Designing a nanobody against Spongiibacter ADP-ribose pyrophosphatase

The target is ADP-ribose pyrophosphatase from Spongiibacter: MKKREQHRVAVIIKHHNDYLVCQLPGKTSSSKWEFPGDHIRDGEALSDAARRIAEKKLGMSVSKVGDVVFAADEAFVPLKESFFEVDATGPVNAPAYTDSAWCSLDDLLKLDMWLLDKTVVDILRNGSH

The starting binder is a nanobody of 121 residues: QVQLVESGGGLVQAGGSLRLSCAASGFTGTIALTRWYRQAPGKEREWVAAILFGSGDTYYADSVKGRFTISRDNAKNTVYLQMNSLKPEDTAVYYCNVFELNSAGILTGYWGQGTQVTVSA

In silico complex, binder last:
């Protein structure tokens, strides 16, 4: 069964050597961590979605929305995901998430994350060598 | 032109073993992630296993943990799924899925045509 076509944007926010990740709301099983994100709205540019996520979903102050640094387009699965670098400061106030954390890339590999997010962590870690 | 070719499927009795291969060619970038999925008749395609090419870490669905092992041979650009202790419930078409990373940071996913695995009681 094909899912509806959707485009999701995630934000990569880095402070020093740590990255912001958020824990999805609790379910009957384990809750996953992710780079925080959301689906784009009708007519919304991807960079506008990245700013909206950081400002509205995370409650942060955005100084810059960078470029797409990773994008995934799965054939036969109607979902695209783009990862944006975003320069943002201030405390995280993310009521849509159960928790948030600033983690090094090595610590992120230990978290229960979606496979695509883990792949992004893997790529970032290899590029930092 | 990217091509993925699965092989190694077939008919096997319960308790038996099979080794699936996913041979990849035609990439201009690098492989970042390979996953195995399966689809039984009348069911949705379900994830089985994954391997991250940077770290080499592997991940498995609960239904196959301890029985299936995903591995890779970088020299042959091939990923394997070793399936042991097979059960009739493992009967499905098995698909490999590969994400290629290009120099611009774009991950593109490709699917193979699938290979049939049939496990008889």
């Amino acid at each position: 069964m094909k899912k509806r076509e959707q485009h999701r944007v995630a934000v990569i926010i880095k402070h020093h050597n740590d990255y912001l990740v958020c824990q999805l709301p609790g379910k009957t099983s384990s809750s996953k961590w992710e780079f925080p994100g959301d689906h784009i709205r009708d007519g919304e540019a991807l960079s506008d979605a990245a700013r909206r996520i950081a400002e509205k979903k995370l409650g942060m102050s955005v100084s810059k929305v960078g470029d797409v640094v990773f994008a995934a387009d799965e054939a036969f699965v109607p979902l695209k995901e783009s990862f944006f670098e975003v320069d943002a400061t201030g405390p995280v106030n993310a009521p849509a998430y159960t928790d948030s954390a600033w983690c090094s890339l090595d610590d992120l590999l230990k978290l229960d994350m979606w496979l695509l997010d883990k792949t992004v962590v893997d790529i970032l870690r290899n590029g930092s060598h | 032109q990217v091509q993925l070719v699965e092989s190694g499927g077939g008919l096997v009795q319960a308790g038996g073993s099979l080794r699936l291969s996913c041979a990849a060619s035609g990439f201009t970038g690098t492989i970042a992630l390979t996953r195995w999925y399966r689809q039984a008749p009348g069911k949705e395609r379900e994830w089985v296993a994954a391997i991250l090419f940077g770290s080499g870490d592997t991940y498995y669905a609960d239904s196959v943990k301890g029985r299936f092992t995903i591995s890779r041979d970088n020299a042959k650009n091939t990923v394997y799924l070793q399936m042991n202790s097979l059960k009739p419930e493992d009967t499905a078409v098995y698909y490999c899925n590969v994400f290629e990373l290009n120099s611009a940071g774009i991950l593109t996913g490709y699917w193979g045509q699938g290979t049939q695995v049939t496990v008889s009681a």

The site on the target combines a helical face, including Leu115, Lys118, Thr119, Asp122 and Ile123, with a strand from Val69 to Ala72 and the loop that follows through Phe76. Both chains are numbered sequentially, without an antibody scheme. All structures and binding changes here are computed, not measured. Each step makes substitutions in the best binder so far, called the baseline.

Binder Tyr59 rests against target Leu115 and Lys118, while binder Ile106 grazes target Ala71. Would Y59R+I106L bind more weakly than the baseline, or more strongly? Far more weakly, the prediction says. No reliable pose emerges. Arginine may suit the greasy leucine and positive lysine poorly, though either substitution could be responsible.

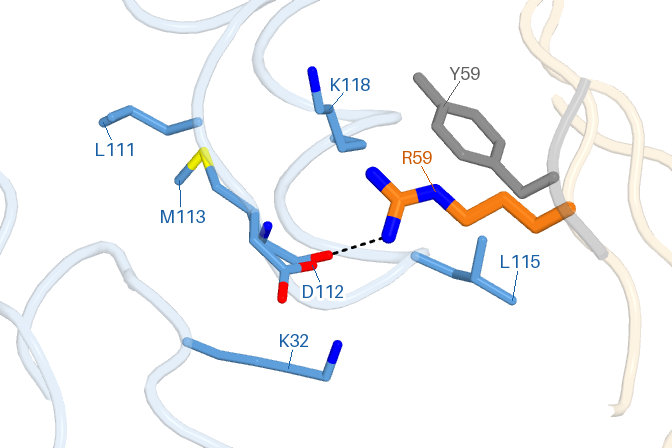
Y59R near target Leu115 and Lys118, with the old side chain gray, the new one orange and target residues blue. Dashes in these pictures mark polar contacts in a single prediction; only those that persist from model to model count as bonds in the text.

Binder Phe99 lies against target Glu74, and binder Gly105 shares a backbone hydrogen bond with target Ala71. What is the predicted binding effect of F99W+G105R? Negligible. Trp99 spreads over target Ala72, Asp73 and Glu74, while Arg105 meets target Val69 and Phe70 without the backbone bond. Gains and losses may cancel.

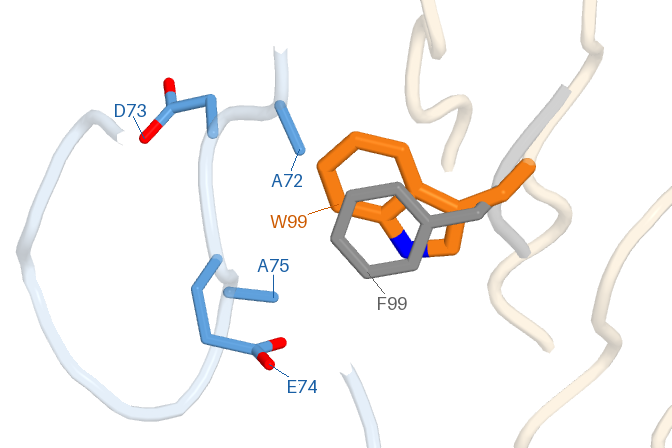
F99W beside target Ala72, Asp73, Glu74 and Ala75.

In the binder's CDR1, Leu33 skims target Thr119 and Arg35 forms a salt bridge with target Glu74. Is L33F+R35S a poorer binder than the baseline? Yes, it is predicted to be far poorer. The complex cannot be placed with confidence. Losing the charge pair is a plausible cause, as is the added bulk of phenylalanine.

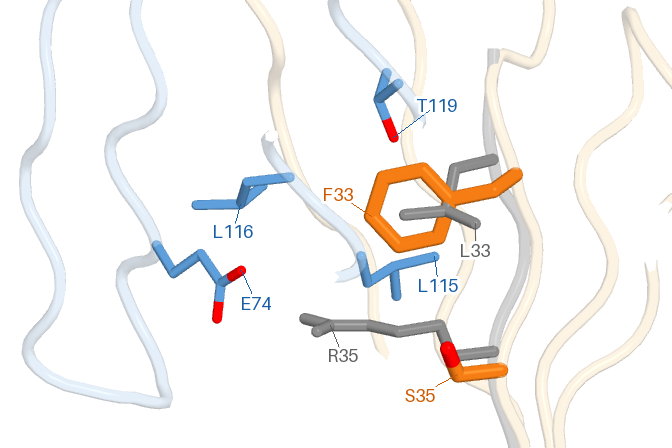
L33F+R35S with target Glu74, Leu115, Leu116 and Thr119.

Binder Leu52 sits on target Lys118, Thr119 and Asp122. Binder Leu107 touches target Ala72 and Ile123 and pairs with the backbone of Ala71 and Asp73. What is the expected outcome of L52Y+L107R? Probably much diminished binding. There is no dependable pose to inspect, but a larger ring and a new charge may both fit badly where leucines lay.

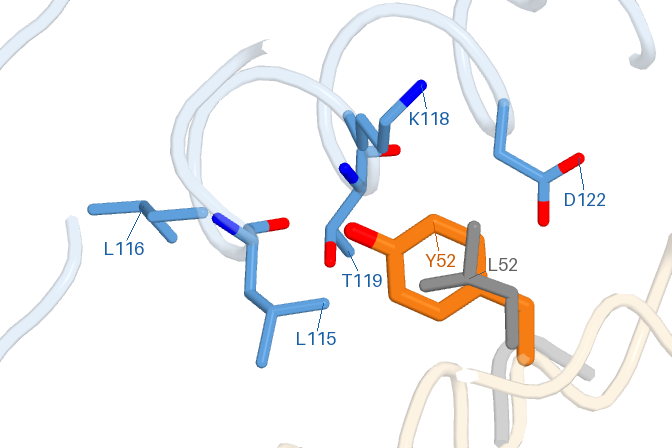
L52Y, laid onto the earlier pose, near target Lys118, Thr119 and Asp122.

Binder Asp57, in CDR2, has no stable contact, and binder Gly105 bonds to the backbone of target Ala71. Would D57I+G105R bind more weakly or more strongly? More strongly, by prediction, and it becomes the baseline. Ile57 reaches target Leu109, while Arg105 keeps the backbone bond and lies along target Val69 and Phe70. Both plausibly help by covering hydrophobic surface, arginine with its long stem.

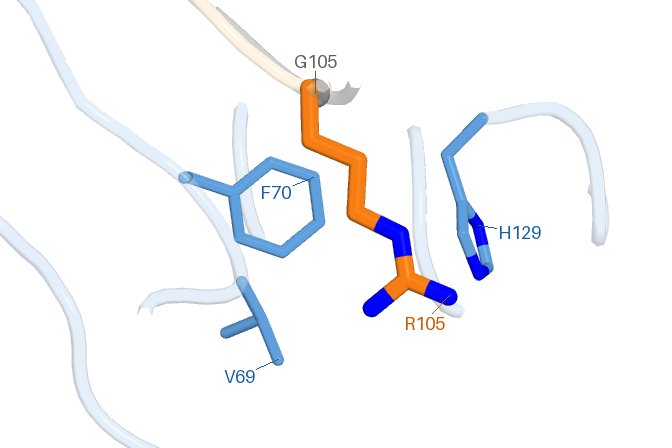
G105R beside target Val69, Phe70 and His129.

Binder Ser55 hydrogen-bonds to target Asp122, on the helix that binder Leu52 covers. What verdict describes predicted binding after L52Y+S55T? Decline, and a large one. Both positions keep their contacts, Tyr52 adds a bond to the backbone of target Leu115, and Thr55 presses on Asp122. However, binder Tyr59 leaves target Leu115 and binder Arg105 loses its backbone bond, suggesting that extra bulk here unsettles other parts of the interface.

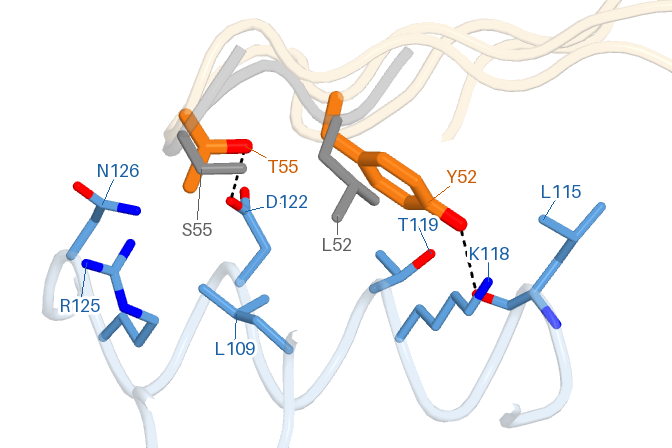
L52Y+S55T with target Leu115, Lys118, Thr119 and Asp122.

In this baseline, binder Ala32 touches target Ile123 and binder Phe99 only brushes target Asp73. Is A32D+F99L a poorer binder? No, it is modelled as about equivalent, so the baseline stays. Asp32 still meets Ile123, and Leu99 finds no lasting partner. The phenylalanine ring was probably contributing little.

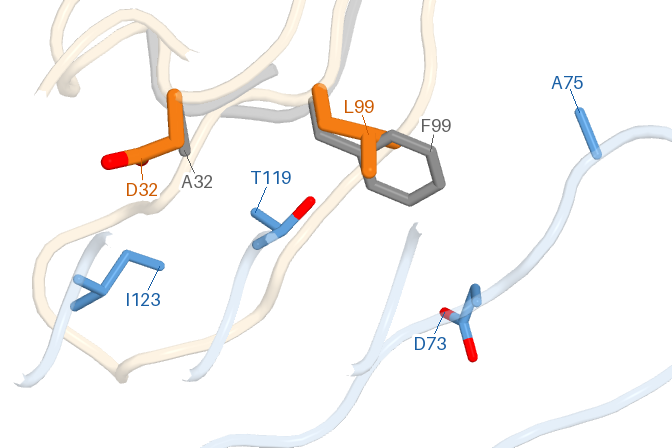
A32D+F99L near target Asp73, Ala75, Thr119 and Ile123.

Binder Leu52 covers target Lys118, Thr119 and Asp122, and binder Arg105 covers target Val69 and Phe70. Would L52Y+R105K bind more weakly or more strongly? Much more weakly, according to the model. Tyr52 again bonds to the backbone of target Leu115, which loses contact with binder Ala50 and Tyr59. Lys105 gives up Val69. Tyr52 has fared badly with three different partners, so its size is a likely problem.

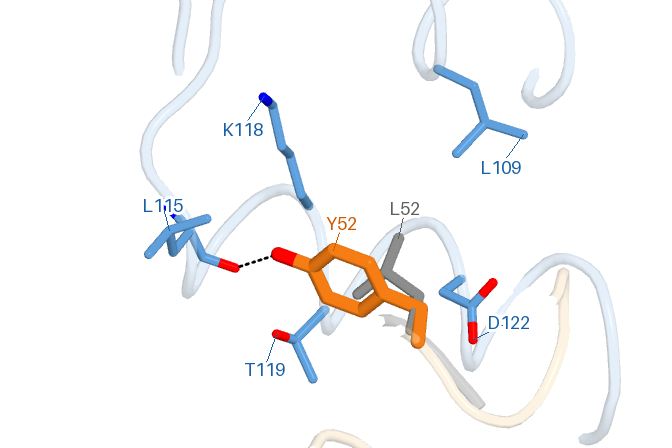
L52Y among target Leu115, Lys118, Thr119 and Asp122.

Binder Asn97 has no regular contact with the target, whereas binder Arg105 lies along its strand. What binding outcome is expected of N97L+R105I? Probably a steep loss. Ile105 retains the backbone bond to target Ala71 but misses Val69 and Phe70, and Leu97 gains nothing. The shorter, branched isoleucine may lack the reach, though Leu97 could also disturb the nanobody itself.

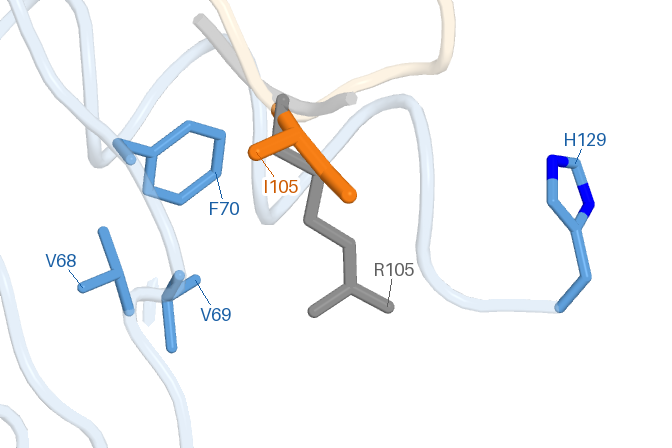
R105I beside target Val68, Val69, Phe70 and His129.

Binder Leu33 just reaches target Thr119, while binder Leu107 bonds to the backbone of target Ala71 and nestles among Ala72, Thr119 and Ile123. What is predicted for binding with L33F+L107Y? Decline. Phe33 gains target Leu115, Leu116 and Thr119, but the pose shifts. Tyr107 lies on target Phe70 and Ile123, and neither it nor binder Arg105 bonds to Ala71. The larger rings seem to add packing at the expense of strand pairing.

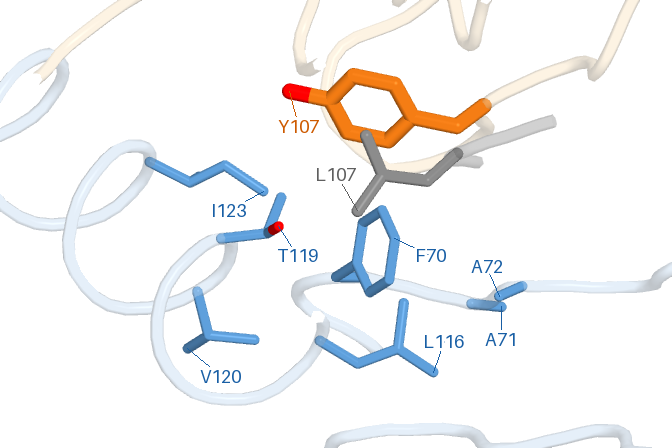
L107Y with target Phe70, Ala71, Ala72, Thr119 and Ile123.

Binder Ala32 rests on target Ile123, and binder Phe99 hardly meets target Asp73. Is A32S+F99V a poorer binder than the baseline? No, it is predicted to be far better, and it becomes the baseline. Ser32 makes only glancing contacts. Val99 settles against target Phe76, which leaves binder Trp111 and meets binder Leu33 and Arg35, the latter also bonding to its backbone. The small valine probably makes room for the target's ring, although its effect is not separated from that of Ser32.

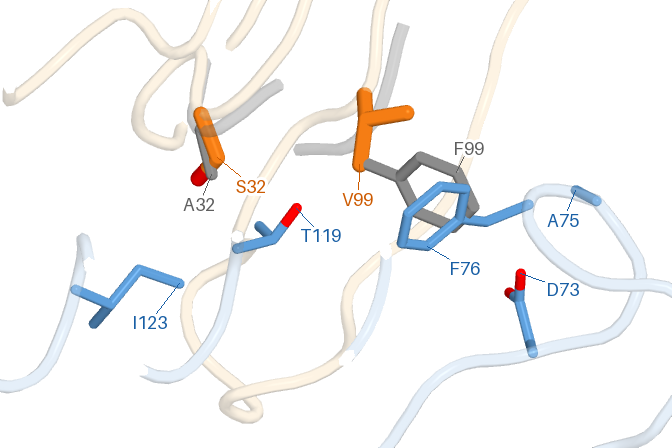
A32S+F99V near target Asp73, Phe76, Thr119 and Ile123.

Binder Leu33 now touches target Phe76 and Leu115, and binder Leu107 adds Phe76 to its strand and helix contacts. What is the expected outcome of L33Y+L107F? Probably greatly diminished binding. Tyr33 meets target Thr119 instead, and Phe107 lies on target Phe70 and Ile123 without its backbone bonds. Binder Arg35 and Val99 lose Phe76, and Arg35 returns to target Glu74. The aromatic pair appears to disrupt the pocket around Phe76.

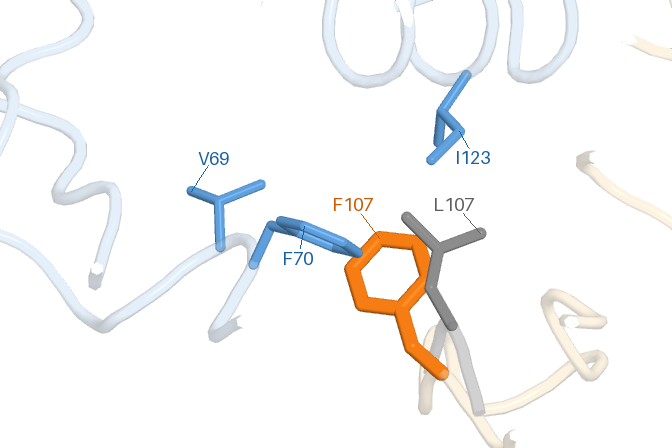
L107F near target Val69, Phe70 and Ile123, with the old binder laid onto the new pose.

Binder Gly54 bonds through its backbone to target Asp122, and binder Ile106 leans on target Asp73. Would G54Y+I106Y bind more weakly or more strongly? Weaker binding is expected. Tyr54 keeps the bond and covers target Asp122, Ile123 and Asn126, while Tyr106 meets target Ala71. Yet binder Leu33 loses target Phe76 and Leu115, and binder Arg35 loses its bond to Phe76, which may outweigh the gains.

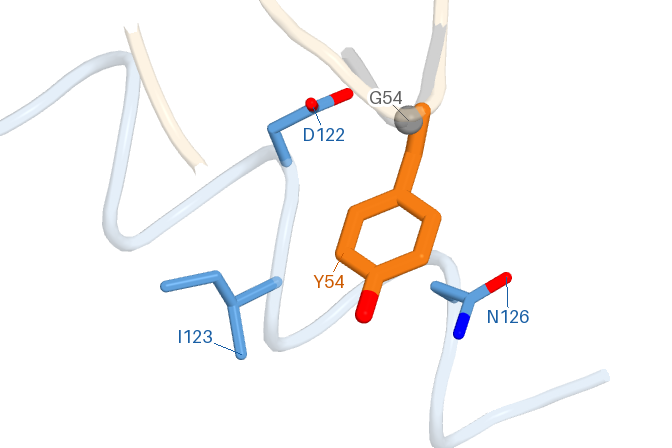
G54Y beside target Asp122, Ile123 and Asn126.

In the binder's CDR3, Leu101 covers target Phe70 and Ile123, and Leu107 pairs with target Ala71 and Asp73. What word sums up modelled binding after L101N+L107P? Decline, by a wide margin. The pose moves, Asn101 scarcely reaches Ile123, and Pro107 holds no stable contact. Proline lacks the backbone hydrogen used in strand pairing, and polar asparagine suits a greasy patch poorly, so both probably hurt.

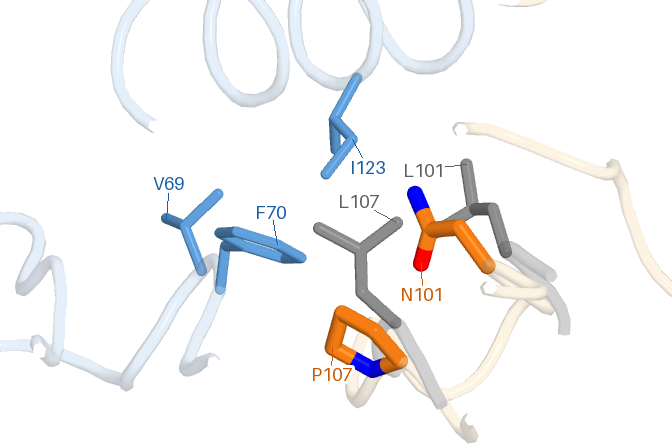
L101N+L107P near target Val69, Phe70 and Ile123, with the old binder laid onto the new pose.

Binder Val99 touches target Phe76, while binder Ala104 has no consistent partner. Is V99W+A104D a poorer binder? Yes, much poorer in the prediction. Trp99 lies on target Ala72, Asp73 and Glu74, and Asp104 stays unengaged. Binder Leu33 loses Phe76, and binder Arg35 its bond there. Tryptophan seemed tolerable in place of phenylalanine, but here it probably fills the room that valine leaves.

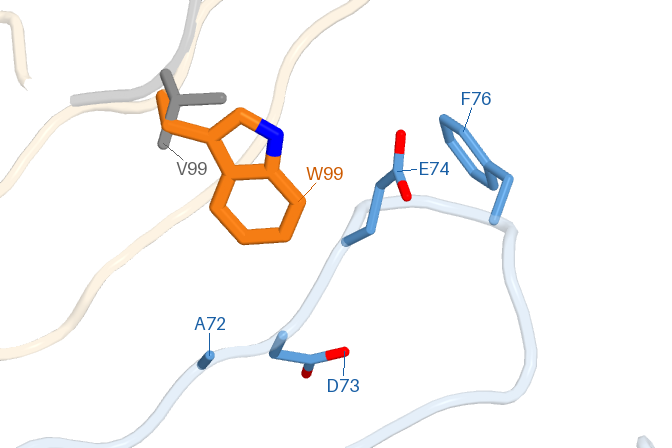
V99W with target Ala72, Asp73, Glu74 and Phe76.

Binder Gly54 and Ser55 both hydrogen-bond to target Asp122. What is the expected outcome of G54V+S55V? Probably sharply reduced binding. The backbone bonds survive and the valines reach target Asn126 and Leu109, but the serine's side-chain bond is gone. That loss, or strain from branched residues in a tight turn, could explain the drop.

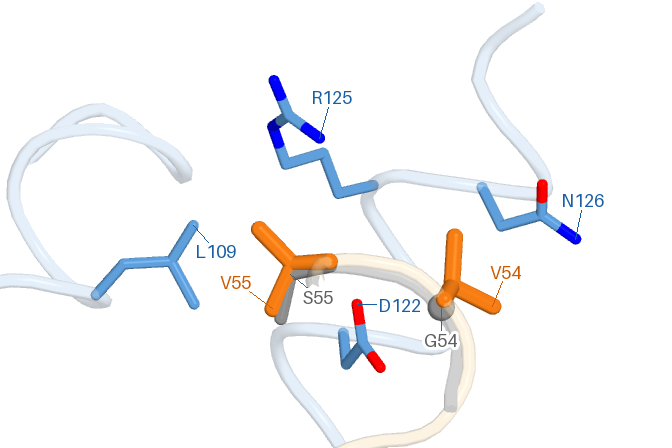
G54V+S55V near target Leu109, Asp122, Arg125 and Asn126.

Binder Leu52 lies on target Lys118, Thr119 and Asp122, and binder Leu107 bridges the target's strand, loop and helix. Would L52K+L107F bind more weakly or more strongly? Far more weakly, as computed. No trustworthy pose results, so contacts cannot explain it. Lys52 may be repelled by target Lys118, and Phe107 may be too large.

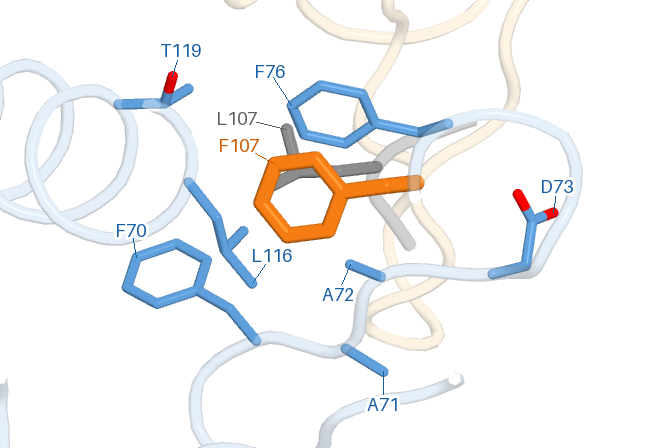
L107F, laid onto the earlier pose, near target Ala72, Phe76 and Thr119.

Binder Arg105 now holds target Ala71 through its backbone alone, and binder Gly109 lightly touches target Asp73, Ala75 and Phe76. What is the predicted binding consequence of R105G+G109A? Decline. Gly105 keeps the bond and Ala109 presses on Ala75 and Phe76, but binder Arg35 loses its bond to Phe76 and binder Leu101 leaves target Phe70. The added methyl may nudge the target loop, or the new glycine may loosen CDR3.

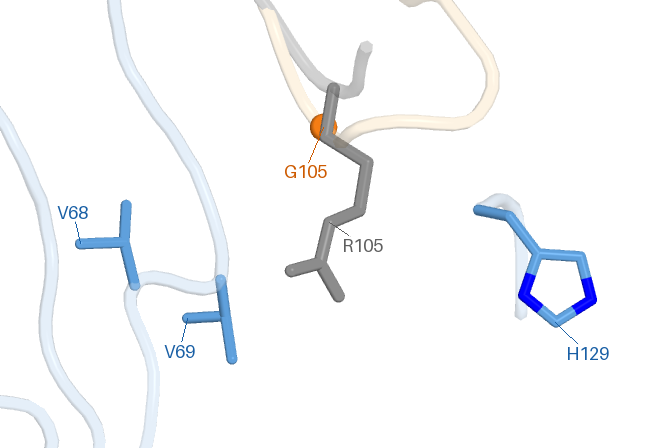
R105G beside target Val68, Val69 and His129.

The best design carries A32S+D57I+F99V+G105R and is predicted to bind far better than the start, with a confidently modelled interface: QVQLVESGGGLVQAGGSLRLSCAASGFTGTISLTRWYRQAPGKEREWVAAILFGSGITYYADSVKGRFTISRDNAKNTVYLQMNSLKPEDTAVYYCNVVELNSARILTGYWGQGTQVTVSA

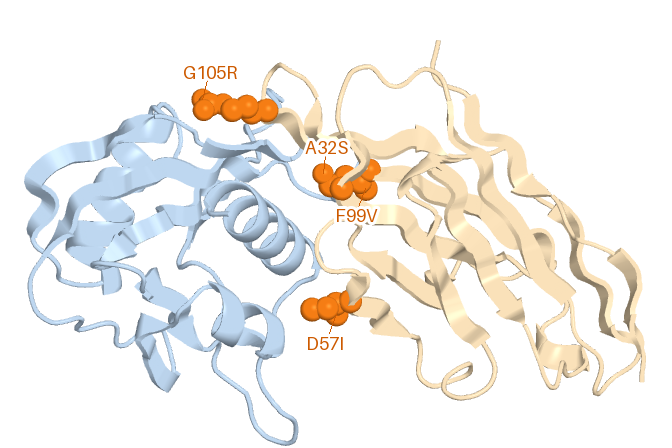
The final complex, with the target pale blue, the binder pale orange and side chains that differ from the start as orange spheres.

The predictions favor a binder whose CDR3 pairs with the backbone of target Ala71 and Asp73 through positions 105 and 107, with leucines at 101 and 107 covering the nearby hydrophobic surface. They favor a pocket for target Phe76, lined by binder Leu33, Arg35, Leu107 and a small Val99, over a salt bridge to target Glu74. On the helical face, they favor binder Leu52 against target Lys118 and Thr119, a compact Gly54 and Ser55 bonding to target Asp122, a hydrophobic Ile57 on target Leu109, and Tyr59 on target Leu115. Binder Ser32 and Arg105 are worth keeping, though the final contacts say little about their side chains.

The predictions disfavor variants with aromatic rings at binder positions 33, 52 or 107, a positive charge at 52 or 107, proline at 107, tryptophan in place of Val99, or more bulk at 54 and 55. Because substitutions came in pairs, these preferences are inferences. Repeatedly, a larger side chain gains contacts of its own while the design loses others, so each substitution is best judged across the whole interface.